# Mutating a nanobody against chromosome partition protein Smc

The target is chromosome partition protein Smc from Saezia sanguinis, possibly a single domain of it: MFEQLKEQASKLEQEVKLKKELEAEDKEVLKQLSLDLNAHAAGESADQRDALIERLNTSYGKFHEKHPELSVVLQSAMQILQNMGV

The starting nanobody, numbered sequentially rather than by an antibody scheme: QVKLQESGGGLVQPGGSLRLSCASSVPISSINTMGWYRQAPGKQRELVAGISSGGSTTYADSVKGRFTISRDDAKNTVFLQMNSLTTEDTAVYYCNAELLLRGLYYFYWGQGTQVTVSS

Every structure and outcome here is computed; none is measured.

## Step 1: F107N

Q: Binder F107, in the CDR3 loop, packs against target Y60, Q75 and M78. How does F107N compare with the starting design, our first incumbent, in predicted affinity?

A: It falls short, with no reliable pose. Small, polar asparagine probably cannot replace the ring's nonpolar surface.

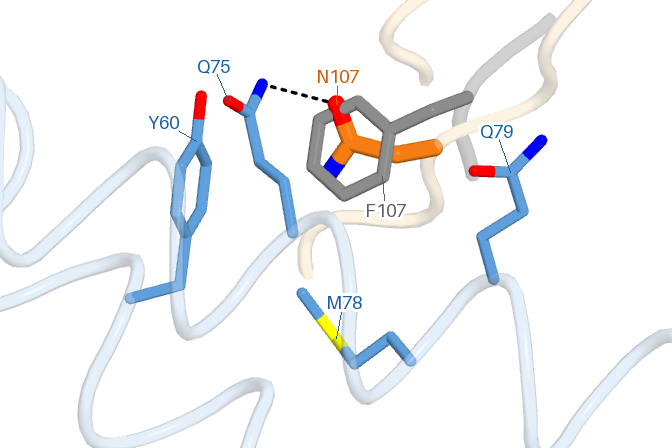
F107N beside target Y60, Q75, M78 and Q79, with the old side chain gray, the new orange and target residues blue. The close-ups each come from a single predicted structure, whose polar contacts are dashed; the description keeps to bonds found in a majority of the models.

## Step 2: Y106L

Q: Binder Y106, also in CDR3, grazes target Q82. Would Y106L compromise the hold?

A: Unlikely; the predicted hold stays about the same, and the incumbent remains. Leucine makes no lasting target contact, suggesting that the ring's light touch adds little.

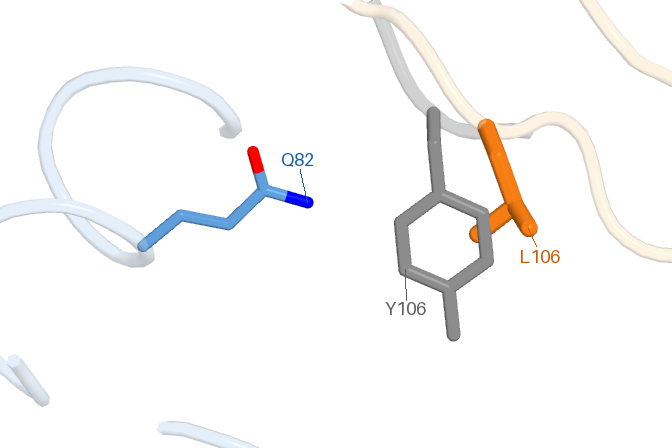
Y106L beside target Q82.

## Step 3: E98R

Q: Binder E98, in CDR3, hydrogen-bonds to target Y60. Is binding lost with E98R?

A: Yes, predicted binding declines, and the pose is uncertain. Arginine reverses the charge and cannot accept a hydrogen bond from tyrosine, either of which may matter.

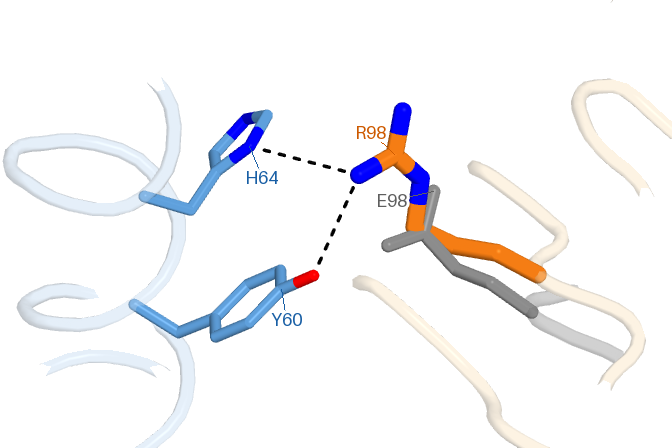
E98R beside target Y60 and H64.

## Step 4: E98M

Q: E98M replaces the binder's acidic partner for target Y60 with a neutral side chain. How does its predicted affinity compare?

A: It trails the incumbent, without a dependable pose. Since a neutral residue also suffers, losing the carboxylate may be the shared problem.

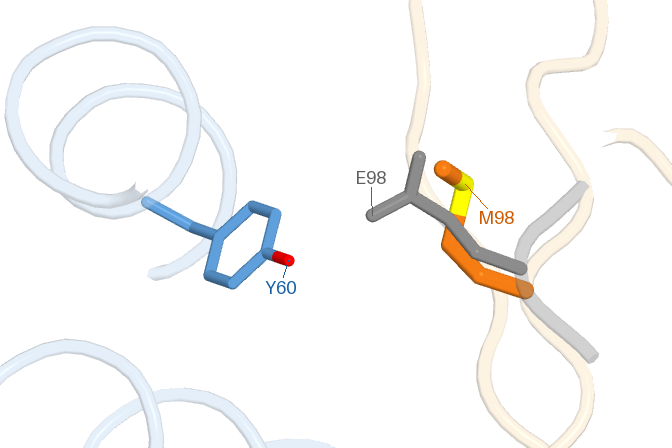
E98M beside target Y60.

## Step 5: F107A

Q: Would F107A, trimming the binder's ring against target Y60, Q75 and M78 to a methyl group, compromise the hold?

A: Yes, the predicted hold is far weaker, and no convincing pose emerges. Alanine is nonpolar but presumably too small to cover this patch.

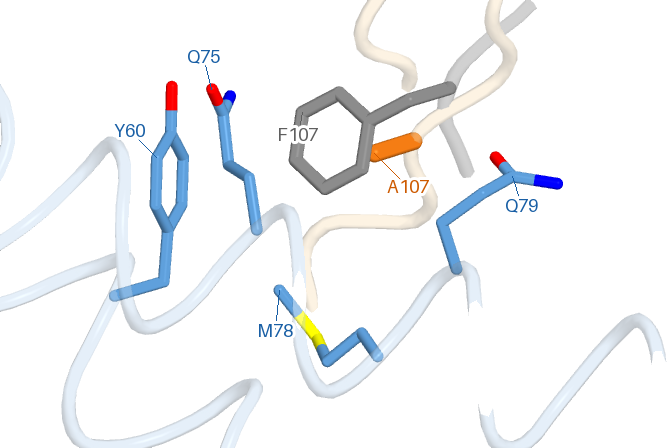
F107A beside target Y60, Q75, M78 and Q79.

## Step 6: Y106G

Q: Y106G removes the binder side chain that brushes target Q82. Is binding lost?

A: Yes, predicted binding drops sharply, and the pose is unresolved. So slight a contact cannot explain this. Leucine is tolerated here, so glycine may make the loop too flexible.

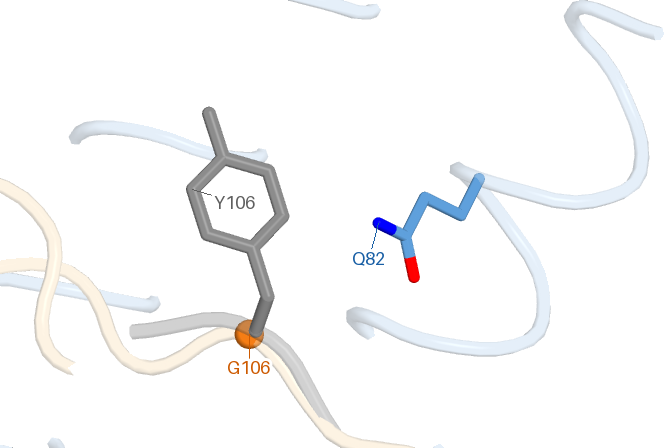
Y106G, overlaid on the incumbent's pose, beside target Q82.

## Step 7: Y105R

Q: Binder Y105, in CDR3, packs against target N57, Y60 and G61, and its backbone hydrogen-bonds to N57. How does Y105R compare in predicted affinity?

A: It outperforms the incumbent and replaces it. R105 keeps the Y60 packing and the backbone bond, though not the G61 contact. Its side chain hydrogen-bonds to both the side chain and backbone of N57, and its backbone now also bonds to target Q82.

Elsewhere, binder G103 gains a backbone bond to target N57, binder L104 packs against target E54, and binder Q44 meets target V72. Binder Y37 loses its V72 contact, and binder E98 its bond to Y60. The gain probably comes from the richer network around N57: arginine offers hydrogen-bond donors at the end of a chain that can still pack.

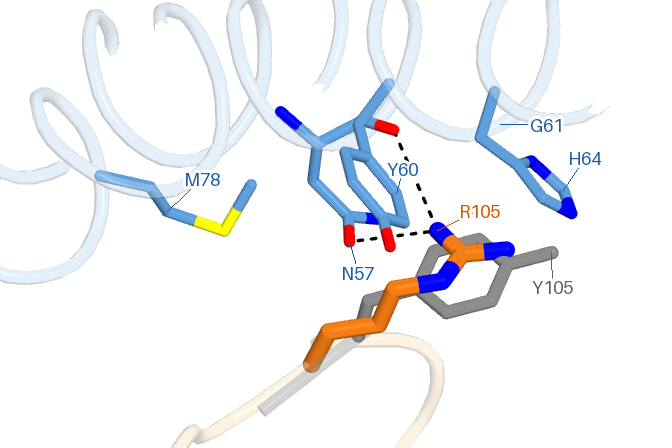
Y105R beside target N57, Y60, G61, H64 and M78.

## Step 8: F107A

Q: With R105 in place, binder F107 packs against target Y60, Q75 and M78, and its backbone bonds to Q79. Would F107A compromise the hold now?

A: Yes, the predicted loss is again large, with no reliable pose. The added hydrogen bonds apparently cannot substitute for the ring.

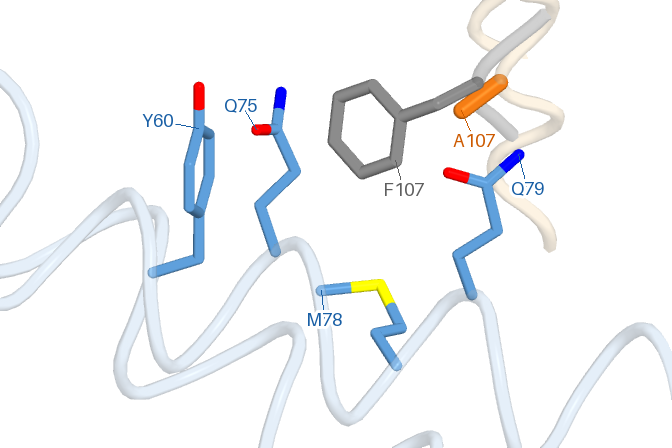
F107A, overlaid on the incumbent's pose, beside target Y60, Q75, M78 and Q79.

## Step 9: N96V

Q: Binder N96, at the base of CDR3, makes only glancing contact with target Q75. Is binding lost with N96V?

A: Yes, predicted binding declines. Valine has no persistent target contact. Binder F107 gains a backbone bond to target Q82 and binder W109 packs against target Q79, but G103 and the R105 side chain lose their bonds to target N57. Branched, nonpolar valine may shift the loop from its base.

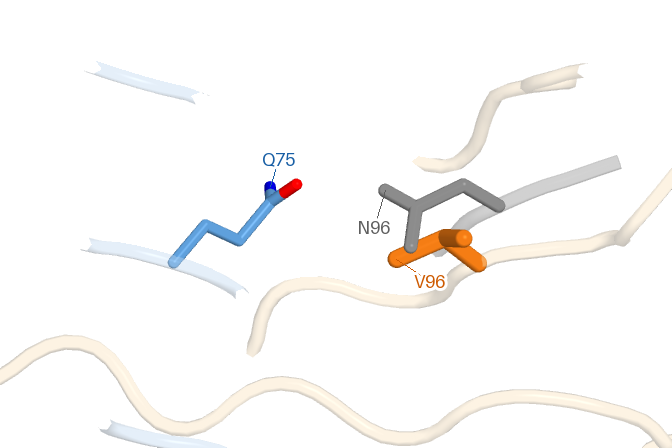
N96V beside target Q75.

## Step 10: L104I

Q: Binder L104, in CDR3, packs against target E54 and N57. How does L104I compare in predicted affinity?

A: It beats the incumbent and takes over, carrying R105 forward. Isoleucine touches the same residues, so the contacts do not explain the gain. Branching nearer the backbone may improve the fit or steady the loop.

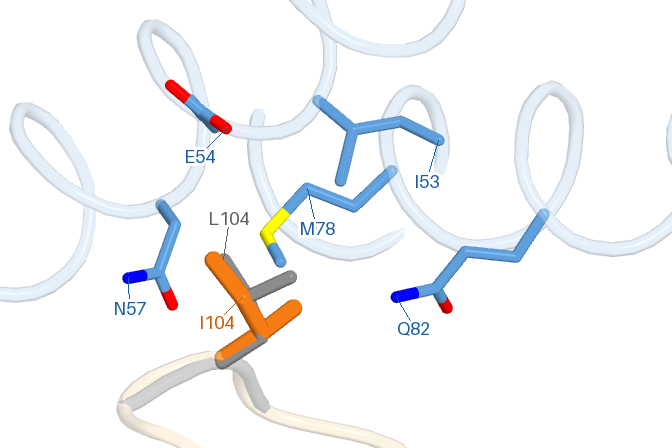
L104I beside target I53, E54, N57, M78 and Q82.

## Step 11: Y106I

Q: Binder Y106 now packs against target Q82. Would Y106I compromise the hold?

A: Yes, the predicted hold weakens greatly, leaving the pose in doubt. Isoleucine's branching may distort the loop here. Leucine was tolerated in the starting design, however, so the Q82 contact may simply matter more now.

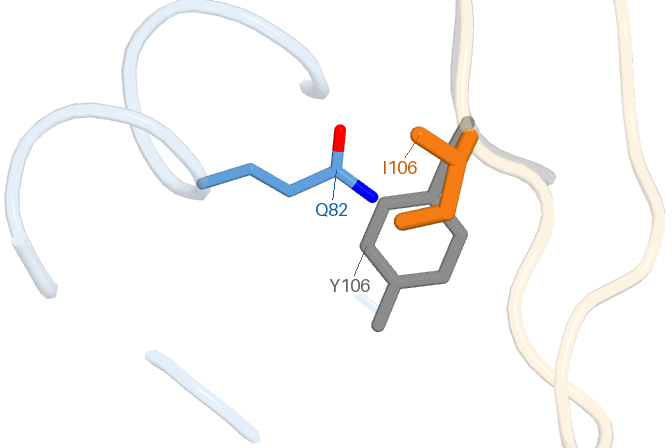
Y106I, overlaid on the incumbent's pose, beside target Q82.

## Step 12: F107S

Q: F107S puts a small hydroxyl side chain where the binder's ring meets target Y60, Q75 and M78. Is binding lost?

A: Yes, predicted binding falls steeply, without a credible pose. Serine probably offers too little bulk and nonpolar surface.

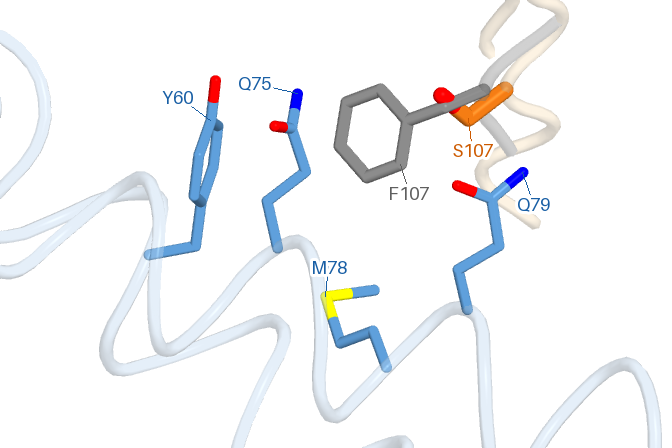
F107S, overlaid on the incumbent's pose, beside target Y60, Q75, M78 and Q79.

## Step 13: E98M

Q: Binder E98 now only skims target Y60. How does E98M compare in predicted affinity this time?

A: It falls far short, with no trustworthy pose. The Y60 hydrogen bond is already gone, so target contacts do not explain this. Glutamate may instead help organize the binder's own loop.

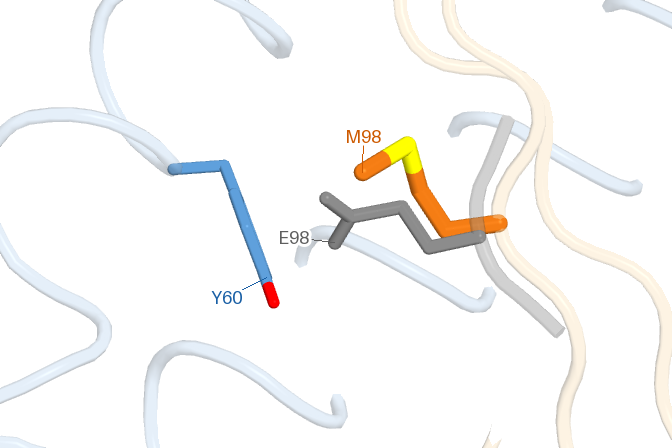
E98M beside target Y60.

## Step 14: I104H

Q: Binder I104 rests against target E54 and N57. Would I104H compromise the hold?

A: Yes, the predicted hold is much weaker, and the pose uncertain. Although both partners are polar, a flat, polar ring probably fits their surfaces less well than leucine or isoleucine.

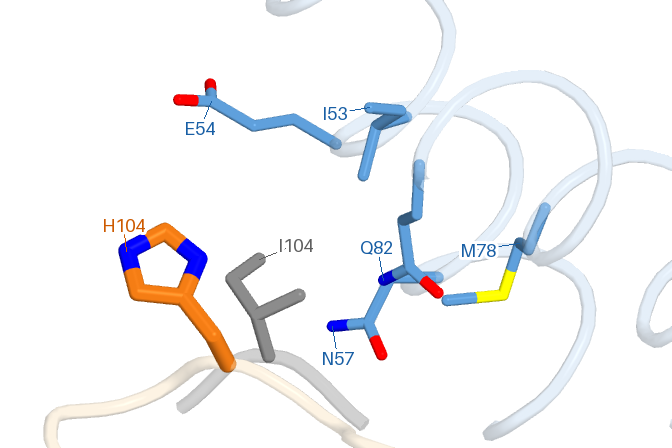
I104H, overlaid on the incumbent's pose, beside target I53, E54, N57, M78 and Q82.

## Step 15: F107H

Q: F107H offers target Y60, Q75 and M78 a different ring in place of the binder's phenyl. Is binding lost?

A: Yes, predicted binding declines heavily, with no settled pose. Histidine is smaller and more polar, suggesting that aromatic character alone is not enough.

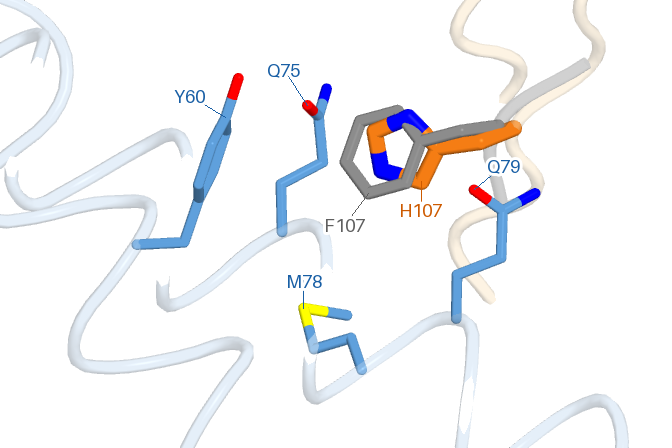
F107H, overlaid on the incumbent's pose, beside target Y60, Q75, M78 and Q79.

## Step 16: F107Y

Q: F107Y adds a hydroxyl to the binder's ring against target Y60, Q75 and M78. How does its predicted affinity compare?

A: It lands far below the incumbent, lacking a reliable pose. The hydroxyl may crowd the site or be buried without a partner.

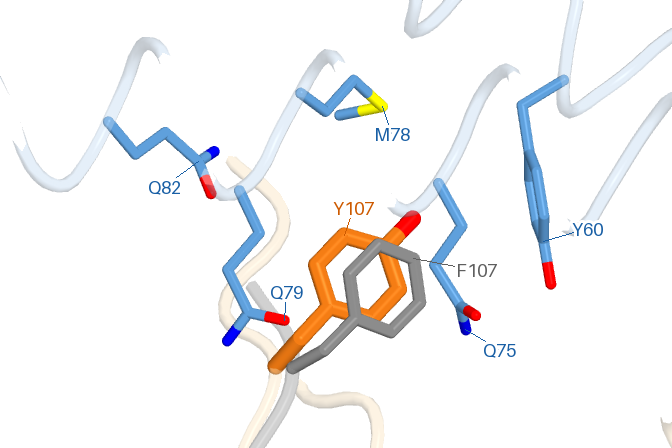
F107Y, overlaid on the incumbent's pose, beside target Y60, Q75, M78, Q79 and Q82.

## Step 17: F107I

Q: Would F107I, swapping the binder's ring at target Y60, Q75 and M78 for a branched hydrocarbon, compromise the hold?

A: Yes, the predicted loss is large, and no clear pose appears. Hydrophobicity alone seems insufficient; phenylalanine's reach and flat shape probably count too.

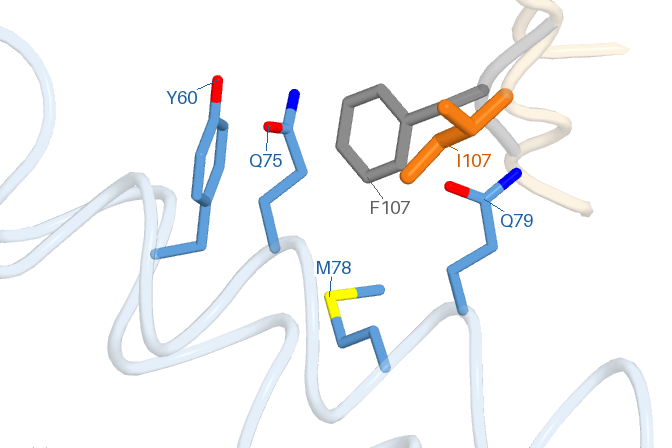
F107I, overlaid on the incumbent's pose, beside target Y60, Q75, M78 and Q79.

## Step 18: E98Y

Q: E98Y places a large ring where binder E98 lightly touches target Y60. Is binding lost?

A: Yes, predicted binding drops greatly. The nanobody adopts a different pose, with Y98 hydrogen-bonding to target N57 and packing against Y60, Q75 and M78. That is the patch binder F107 occupies in the incumbent, so these contacts probably displace a better arrangement.

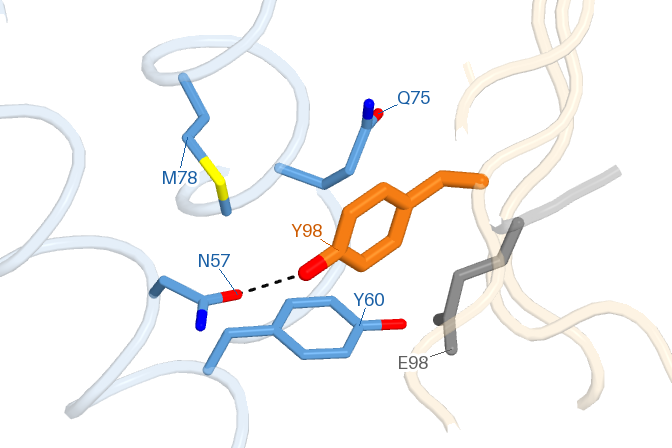
E98Y beside target N57, Y60, Q75 and M78.

## The best design

The best design carries L104I+Y105R. It is predicted to bind far better than the starting nanobody, with moderate confidence in its modelled interface.

Its sequence is: QVKLQESGGGLVQPGGSLRLSCASSVPISSINTMGWYRQAPGKQRELVAGISSGGSTTYADSVKGRFTISRDDAKNTVFLQMNSLTTEDTAVYYCNAELLLRGIRYFYWGQGTQVTVSS

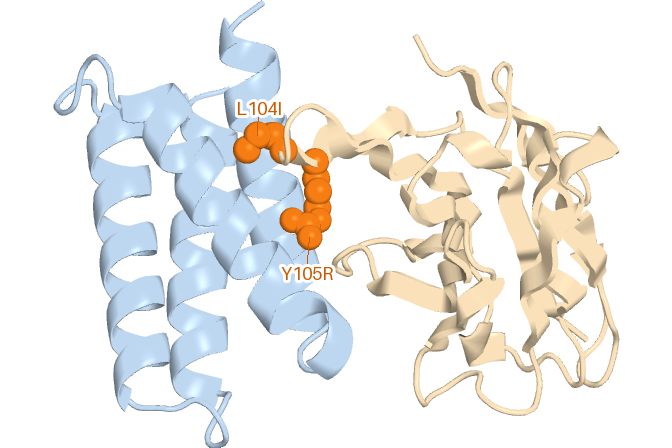
The whole final complex, with the target pale blue, the binder pale orange and the mutated side chains as orange spheres.

## What this target wants

The predictions favor phenylalanine at binder position 107, against the helical surface formed by target Y60, Q75 and M78. Every replacement tried loses ground, whether small, branched or aromatic.

Around target N57, they favor arginine at binder 105, which combines hydrogen bonding with packing on target Y60, and isoleucine at 104, against target E54 and N57. The backbone of binder G103 also bonds to N57.

The binder's framework completes the modelled interface, though no step mutates it. Y37, R45 and W109 hydrogen-bond to target Q75, with the exception that W109 only packs there and bonds to Q79 instead. R45 also bonds to target S76 and, with Q44, packs against target V72.

Finally, the predictions favor keeping binder N96, E98 and Y106, which may support the loop's shape despite modest target contact. They argue against valine at 96, arginine, methionine or tyrosine at 98, histidine at 104, and glycine or isoleucine at 106. A residue that hardly meets the target is not necessarily free to change.